# Fitting a nanobody to the helices of an AcrR family regulator

How can a binder grip a surface where greasy side chains lie among charged and polar ones? Covering the greasy groups releases water favorably, but burying a polar group costs energy unless it finds a new partner. That was the problem posed by a largely helical site on our target, an AcrR family transcriptional regulator from the Rhizobium/Agrobacterium group.

Target sequence: MRVKTEKKKNEIISIAGELFLSQGYGSVSMATIAAAVGGSKGTLYGYFSSKEEVFAAFVVSAGQQRWEEFIALEEVPASVEARLMALARRYLRFLLSNEIMSVNRLVIAEAGRFPELGKIFYDNGPKSVIGVIASTLQQSAETGELTIDDPVSEAWRFKSLCEARLVEQCLWGIRSNVTDAEIMENVRPACAIFLKSHRP

Starting nanobody: EVQLVESGGGLVKPGGSLRLSCAASGFTISDAENFWFRQAPGKEREFVSAIEIDGSTRYADSVKGRFTISRDNAKNSLYLQMNSLRAEDTAVYYCVTLYDRGDILVLYWGQGTLVTVSS

Backbone model:
């Protein structure tokens, strides 16, 4: 029974996610989702109270594997330079995955019309990613290898440096299928700038 | 200070079972998301299982149906019951917690415990 219920919930999330990505957030209603799943609105409301709840669940589901890969511990490199490069590589592999990129494009396109969408997205994905980046930077500061006054603020700066050029090109759709080598080439200057600005 | 100490690893034959334990101190285990990760020799660390603050569980496809994550709030401990073990389950298993220190999330890792599945 429990496995059956969880399976149905995941089916709803998957179908709704496809609808959000293909039709846009605004065009999808609980009725649209119910029709696509093949059930009633009453059945759908047994799992989710609102479209917003379904969207939050979709954000979590779409990023789950990539989130797990992102937080996986690798051996800690001896130098702060190598640690920042490893963090940047891991972050961009996460961000440039098809799943994460697709959700980002949807939110960027729709958030102006639906003010709550950005917060739902942020609370269910990026907030945690920034927290982990900040934690990694703070750990390097605690060893005296970096000077970091505000780890959360510096995590935002670090991620923005890593994203420069490459991520925008992917968001605009003029670039795809980014290789690990291309990621490393893009983040090396970002890490160099960050190190230069945060030396003890 | 947050600490995670794993135990229960060892040598086991294929098809056997082991139960890993992780004793947490310095925080309340039910206030954090908790994980098991593993690293086989020469491989990258990989996700095994998670239990969320609300008690929801997740599993890697390779272990689903064979492994069960749980926690005991009274003992402040995380567990991984591993059944139907296979040679490819041989790895160092790590207890991991994502702990909220206010407005920053911190990952804490245990030292790991070795599981060897060999005939």
């Amino acid at each position: 029974m429990r496995v059956k219920t969880e399976k149905k919930k995941n089916e709803i999330i998957s179908i709704a996610g496809e609808l959000f990505l293909s039709q846009g957030y605004g065009s999808v209603s609980m009725a649209t989702i119910a029709a696509a799943v093949g059930g009633s609105k009453g059945t759908l409301y047994g799992y989710f109270s609102s479209k917003e709840e379904v969207f939050a669940a979709f954000v979590v589901s779409a990023g789950q594997q990539r989130w797990e890969e992102f937080i996986a511990l690798e051996e800690v490199p001896a130098s702060v330079e190598a640690r920042l490069m490893a963090l940047a590589r891991r972050y961009l592999r996460f961000l440039l995955s098809n799943e994460i990129m697709s959700v980002n494009r949807l939110v960027i396109a729709e958030a102006g019309r639906f003010p709550e969408l950005g917060k739902i997205f942020y609370d269910n994905g990026p907030k945690s990613v920034i927290g982990v980046i900040a934690s990694t930077l703070q750990q390097s500061a605690e060893t005296g290898e970096l000077t970091i006054d505000d780890p959360v603020s510096e995590a935002w700066r670090f991620k923005s440096l890593c994203e420069a050029r490459l991520v925008e090109q992917c968001l605009w759709g003029i670039r795809s299928n980014v290789t690990d080598a291309e990621i490393m080439e893009n983040v090396r200057p970002a890490c160099a700038i960050f190190l230069k600005s945060h030396r003890p | 200070e947050v600490q995670l100490v794993e135990s229960g690893g060892g040598l086991v034959k294929p098809g056997g079972s082991l139960r890993l334990s992780c004793a947490a101190s310095g925080f309340t285990i039910s206030d954090a998301e908790n994980f098991w990760f593993r690293q086989a020799p020469g491989k990258e660390r990989e996700f095994v299982s998670a239990i969320e603050i609300d008690g929801s569980t997740r599993y890697a496809d390779s272990v689903k149906g064979r492994f069960t994550i749980s926690r005991d709030n009274a003992k402040n401990s995380l567990y991984l019951q591993m059944n139907s073990l296979r040679a490819e389950d041989t790895a160092v298993y790590y207890c991991v917690t994502l702990y909220d220190r206010g407005d920053i999330l911190v990952l804490y890792w245990g030292q790991g415990t070795l599981v060897t599945v060999s005939s």

Every structure and outcome here came from computation rather than measurement. Numbering is sequential along each chain and follows no antibody convention. We compare each variant with the parent sequence, meaning the best design up to that point.

## 1. V106F

We begin in the binder's third complementarity-determining loop, CDR3, where V106F replaced a valine that only grazed target S135. Computed binding went up sharply, and this variant became the parent sequence.

The phenylalanine lay against target S135 and Q138. Nearby, binder I104 reached target P151, while binder L105 gained contact with target V132 and a backbone-to-backbone hydrogen bond with G131. The larger side chain probably helped seat this whole stretch of loop.

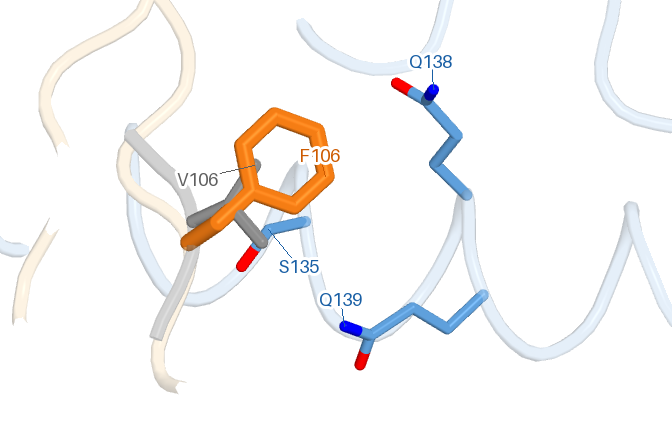
V106F beside target S135, Q138 and Q139, with the old side chain in gray, the new one in orange and target residues in blue. These views use one predicted model apiece and draw its polar contacts as dashes; some don't hold up in repeat predictions, and the text doesn't count them.

## 2. L107N

L107N put a polar amide in place of a CDR3 leucine that touched target I71 and L73. The replacement was predicted to be tolerated, with no clear gain, and was not kept.

Asparagine hydrogen-bonded to the backbone of target I71. Elsewhere, binder L98 met target I71 and binder D103 formed a salt bridge with target K127, while binder I104 lost target V152. These gains and losses may have cancelled.

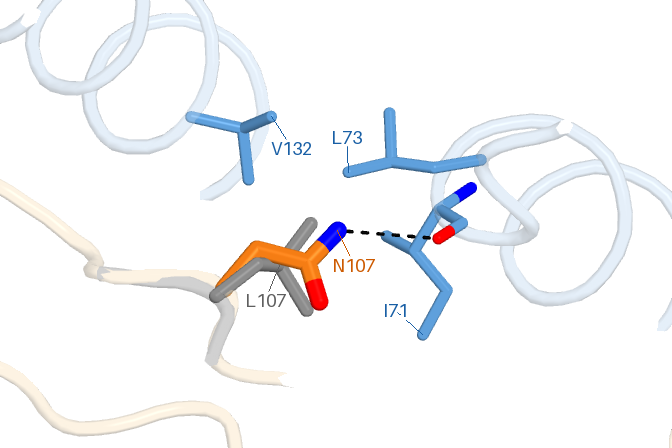
L107N with target I71, L73 and V132.

## 3. L105H

Binder L105 rested against target S128, G131 and V132, with its backbone hydrogen-bonded to G131 and S135. With L105H, the modelled interaction got much weaker, so leucine stayed.

Histidine retained all those contacts, which therefore cannot explain the loss. Its rigid, polar ring may have been costly to bury so close to the target helix.

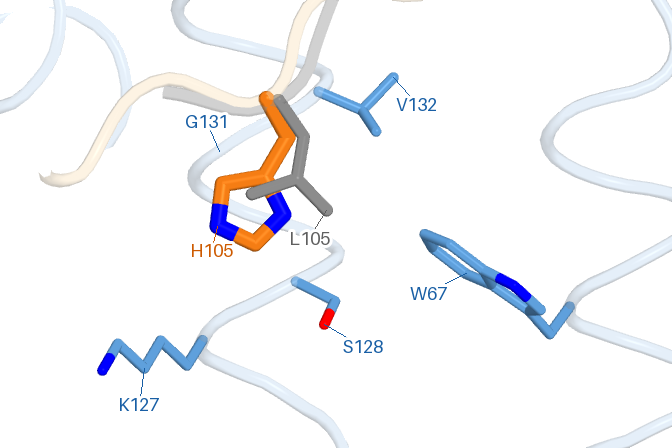
L105H among target W67, K127, S128, G131 and V132.

## 4. Y99L

Y99L exchanged a CDR3 tyrosine that had no stable contact with the target. It was predicted to be advantageous and was carried forward.

Leucine made no lasting contact either, so the interface offered no explanation. An effect on the loop's own shape was one possibility.

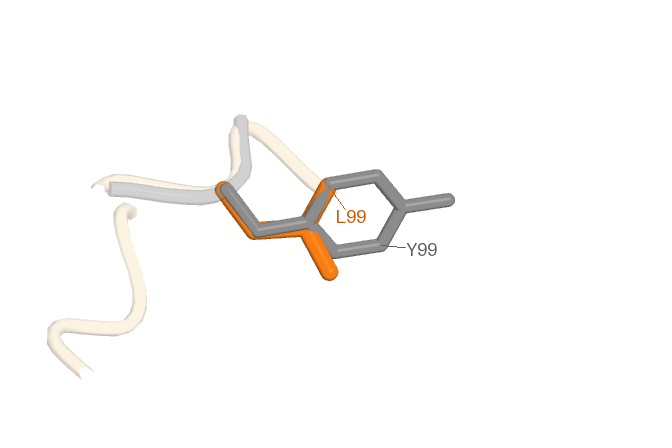
Y99L, with no target residue near enough to be drawn.

## 5. D100W

Next door, binder D100 also lacked a consistent partner on the target, and D100W exchanged its small, charged side chain for a large aromatic one. The modelled interaction got stronger, and W100 joined F106 and L99 in the parent sequence.

Tryptophan spread across target K127, S128 and G131. Binder L98 also gained contact with target I71, and binder L105 with target W67. Glycine leaves a helix surface open, and the broad indole plausibly covered a patch that aspartate had left unused.

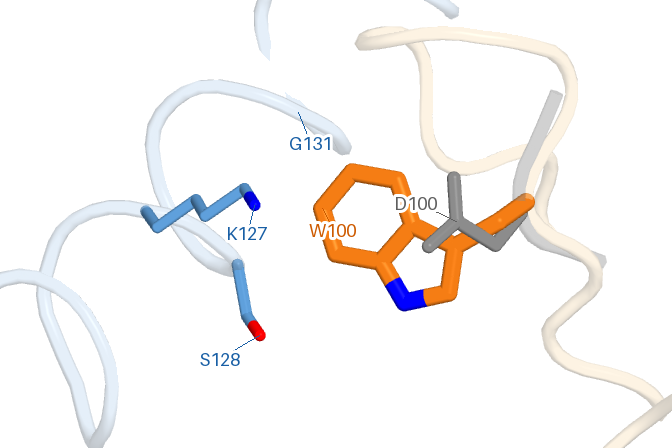
D100W alongside target K127, S128 and G131.

## 6. L105N

By now binder L105 touched target W67 as well as S128, G131 and V132. L105N made it polar at a similar size. Computed binding went down, and the variant was set aside.

The backbone hydrogen bonds survived, but asparagine no longer reached target W67 or S128, and binder L107 lost target L73. An amide was probably a poor substitute for hydrocarbon in this largely nonpolar spot.

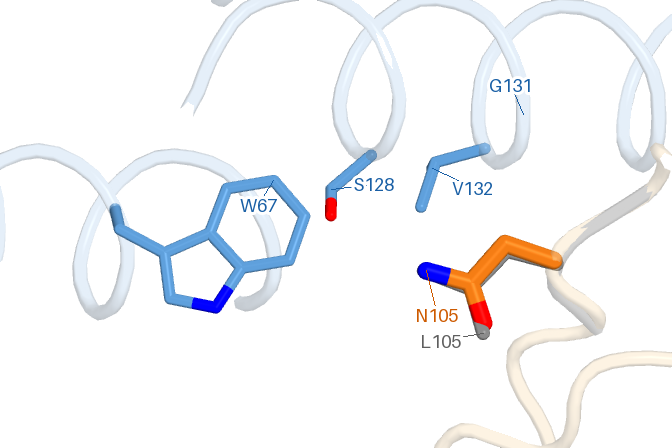
L105N with target W67, S128, G131 and V132.

## 7. F106Y

F106Y added a hydroxyl to the binder ring that lay against target S135. Computed binding was essentially unchanged, and the parent sequence kept phenylalanine.

Tyrosine preserved that contact and formed a hydrogen bond with target Q138. Why no gain? Both groups could also bond to water, so pairing them may have brought little net benefit.

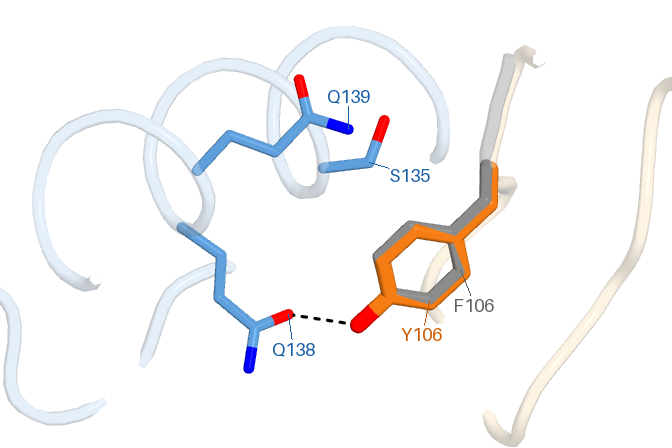
F106Y near target S135, Q138 and Q139.

## 8. L105V

L105V shortened the binder leucine lying among target W67, S128, G131 and V132. This replacement was predicted to be tolerated, though it did not displace the parent sequence.

Valine kept the backbone hydrogen bonds and its hold on target G131 and V132, but gave up W67 and S128. Binder L98 lost target I71 and binder W100 lost target G131, while binder L107 and W109 picked up target V132 and L73, respectively. Notice that asparagine had made the same direct contacts and fared worse, suggesting that nonpolar character mattered more than reach.

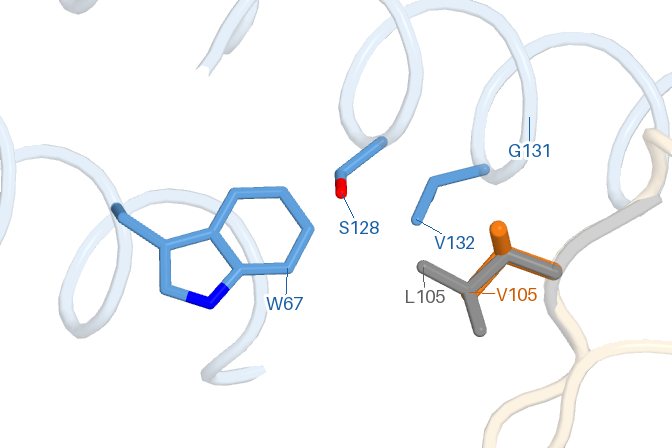
L105V amid target W67, S128, G131 and V132.

## 9. I104H

In CDR3, I104 sat against target A134, S135 and P151, and I104H replaced it with a polar ring. The change was predicted to be severely damaging and was dropped.

Of those partners, histidine held only P151. Binder L105 lost its backbone hydrogen bond to target G131, and binder L98 and W100 lost contact with target I71 and G131, respectively. A poor fit here apparently unsettled much of the loop.

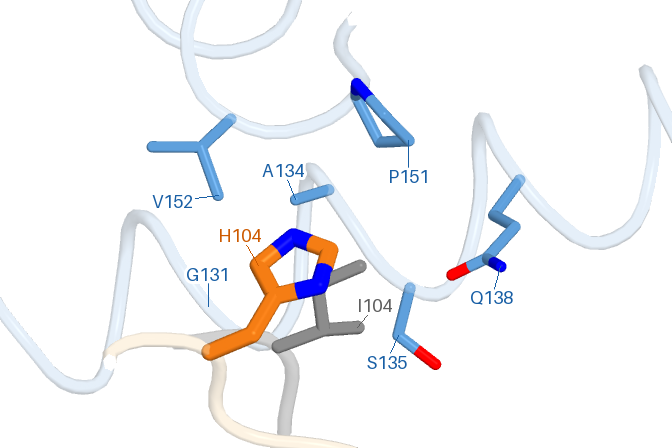
I104H with target G131, A134, S135, Q138, P151 and V152.

## 10. D103E

D103E lengthened an acidic CDR3 side chain that merely brushed target G131 and V152. The modelled interaction held about level, and aspartate remained.

Glutamate was just as peripheral. Binder W109 gained target L73 while binder W100 lost target G131, and the extra length seemed to find no useful partner.

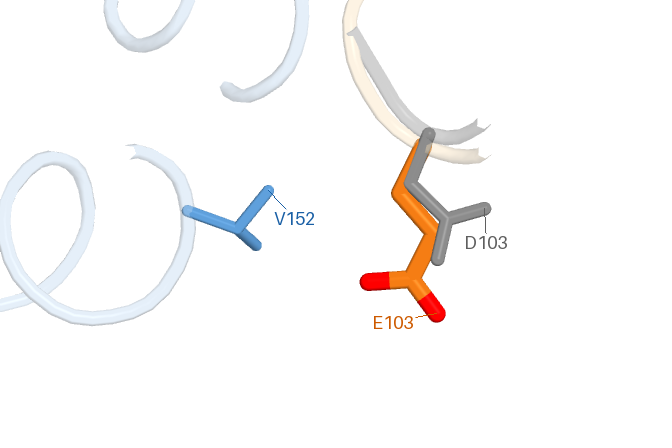
D103E near target V152.

## 11. L98F

Near the start of CDR3, L98 contacted the hydrophobic target residues W67 and I71. L98F offered them an aromatic ring. Computed binding went down, leaving the parent sequence as it was.

Phenylalanine touched the same residues, and binder F106 even gained target Q139, so the contacts did not account for the result. Perhaps the ring fitted the available space less comfortably.

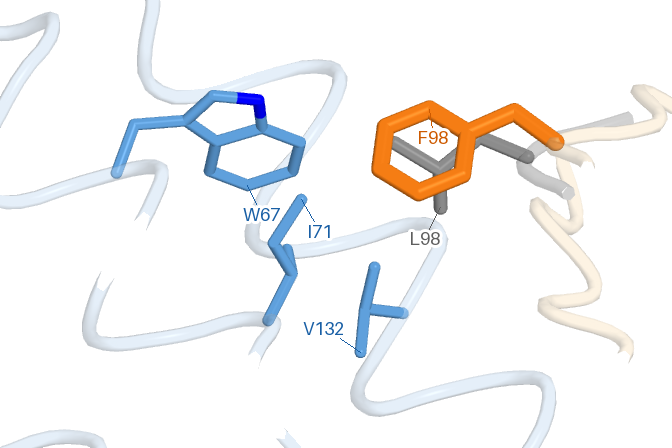
L98F beside target W67, I71 and V132.

## 12. R58I

Now consider CDR2, where R58 lay against target Q64 and formed a salt bridge with target E68. R58I substituted a shorter, nonpolar side chain. It was predicted to be damaging and was not adopted.

Isoleucine only skimmed those target residues. Losing the charge pair, together with arginine's reach, was the likely cause.

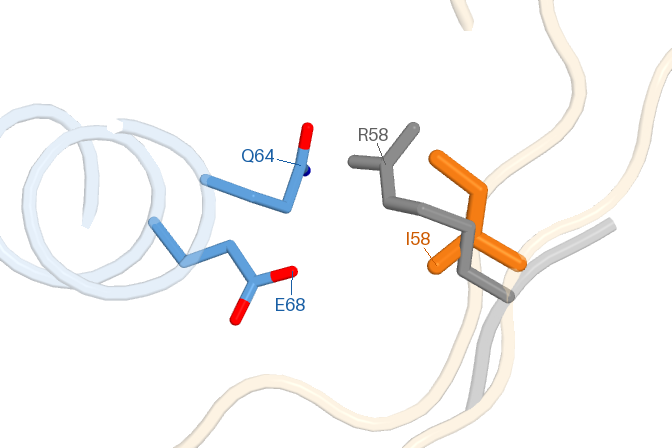
R58I with target Q64 and E68.

## 13. L107F

L107F enlarged the binder leucine that met target I71 and L73. The modelled interaction got weaker, so leucine was retained.

The ring still touched target L73, but traded I71 for V132. The tolerated asparagine had stayed engaged with target I71 through a hydrogen bond, so modest size or contact with that residue may have counted for more than hydrophobicity.

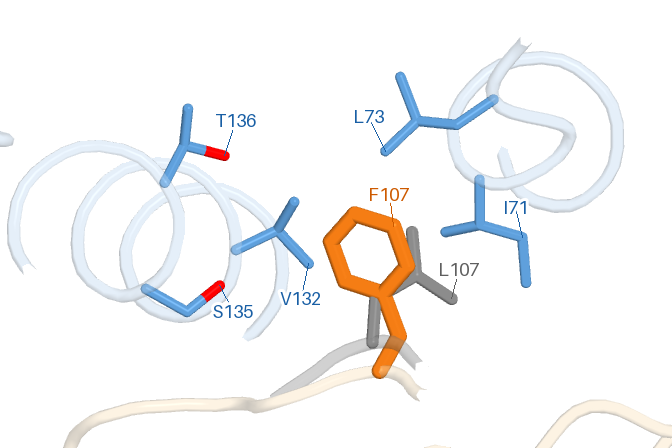
L107F among target I71, L73, V132, S135 and T136.

## 14. L105Y

L105Y placed a phenol ring where the binder's leucine contacted target W67, S128, G131 and V132. Computed binding went down steeply, and the replacement was discarded.

Tyrosine kept the backbone hydrogen bonds but lost target W67. Binder W100 came away from target S128 and G131, and binder L98 from target I71, although binder I104 gained target V152. As with histidine, a ring bearing a polar group seemed ill suited here, and this larger one may have displaced its neighbors.

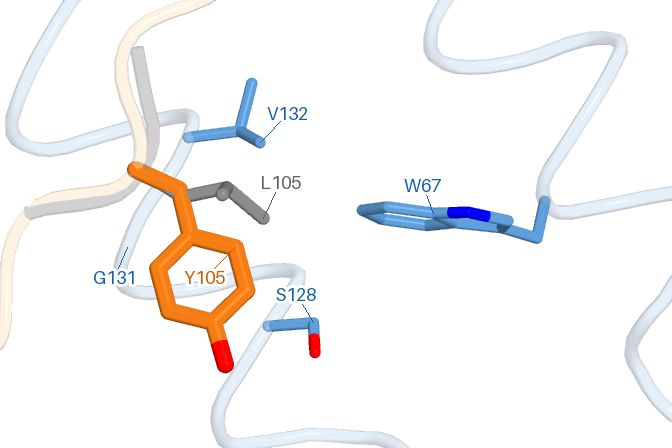
L105Y alongside target W67, S128, G131 and V132.

## 15. R58S

R58S put a small polar residue in place of the binder arginine that touched target Q64 and paired with target E68. The modelled interaction got weaker, and arginine stayed.

Serine scarcely reached target Q64 and made no salt bridge, though binder W109 gained target L73. With polar and nonpolar substitutes both falling short, length and positive charge looked like the useful properties.

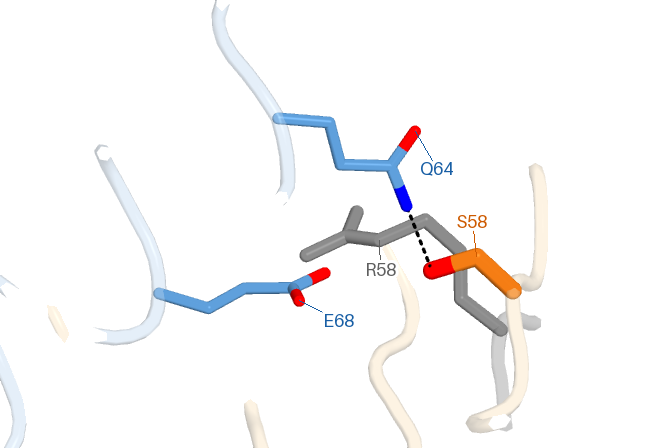
R58S near target Q64 and E68.

## 16. I104V

I104V trimmed a carbon from the binder isoleucine that rested on target A134, S135 and P151. It was predicted to be tolerated, without advantage, and the parent sequence stood.

Valine kept target A134 and S135 but lost P151, and binder L98 lost target I71. Histidine had shown the opposite pattern of direct contacts, which suggested that a snug aliphatic fit against the helix mattered more than reaching the proline.

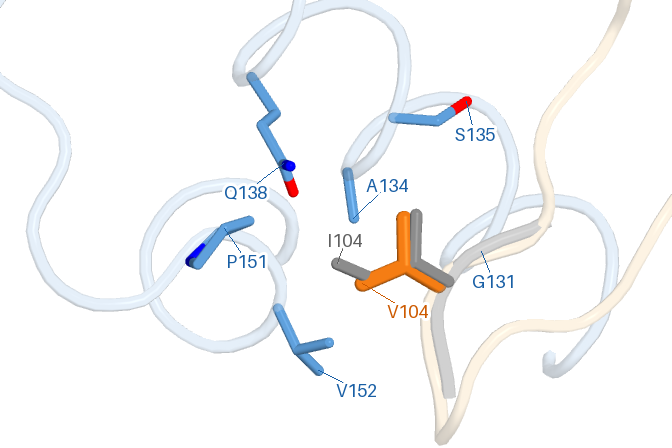
I104V with target G131, A134, S135, Q138, P151 and V152.

## The best design and what this target favored

The best design carried V106F, Y99L and D100W. Its computed binding was far above that of the starting nanobody, and its interface was predicted with confidence.

Final nanobody: EVQLVESGGGLVKPGGSLRLSCAASGFTISDAENFWFRQAPGKEREFVSAIEIDGSTRYADSVKGRFTISRDNAKNSLYLQMNSLRAEDTAVYYCVTLLWRGDILFLYWGQGTLVTVSS

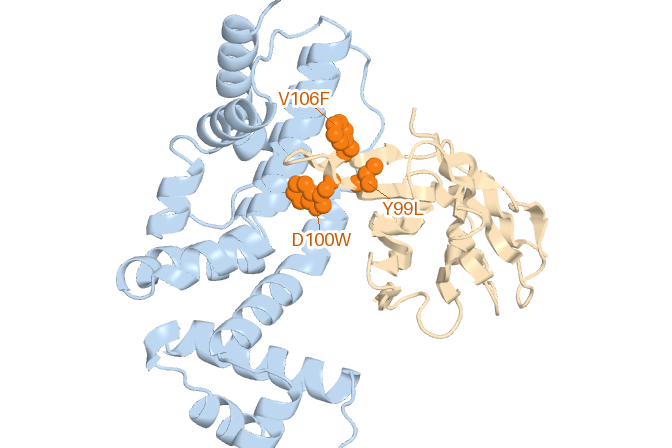
The whole final complex, with the target in pale blue, the binder in pale orange and the side chains changed by Y99L, D100W and V106F as orange spheres.

In the model, binder framework residues F35, F37, F47 and W109 covered target E68, I71 and A72, while binder R45 hydrogen-bonded to the backbone of target L73. Binder E44 sat near the like charge of target E74. None of these positions was varied, so their preferences remained untested.

Along the target helix from K127 to S135, the predictions favored aromatic side chains at binder positions 100 and 106 flanking compact aliphatic ones at 104 and 105. That meant tryptophan at 100, isoleucine or valine at 104, leucine or valine at 105, and phenylalanine or tyrosine at 106, with the backbone of 105 hydrogen-bonded to the helix. Elsewhere in the binder, they favored leucine at 98 against target W67 and I71, arginine at 58 opposite target E68 and, for unclear reasons, leucine at 99. Position 107 accepted leucine or asparagine, and 103 accepted either acid.

The changes to avoid, by these predictions, were histidine at 104, polar or ring-bearing side chains at 105, phenylalanine at 98 or 107, and removal of the long, positively charged side chain at 58.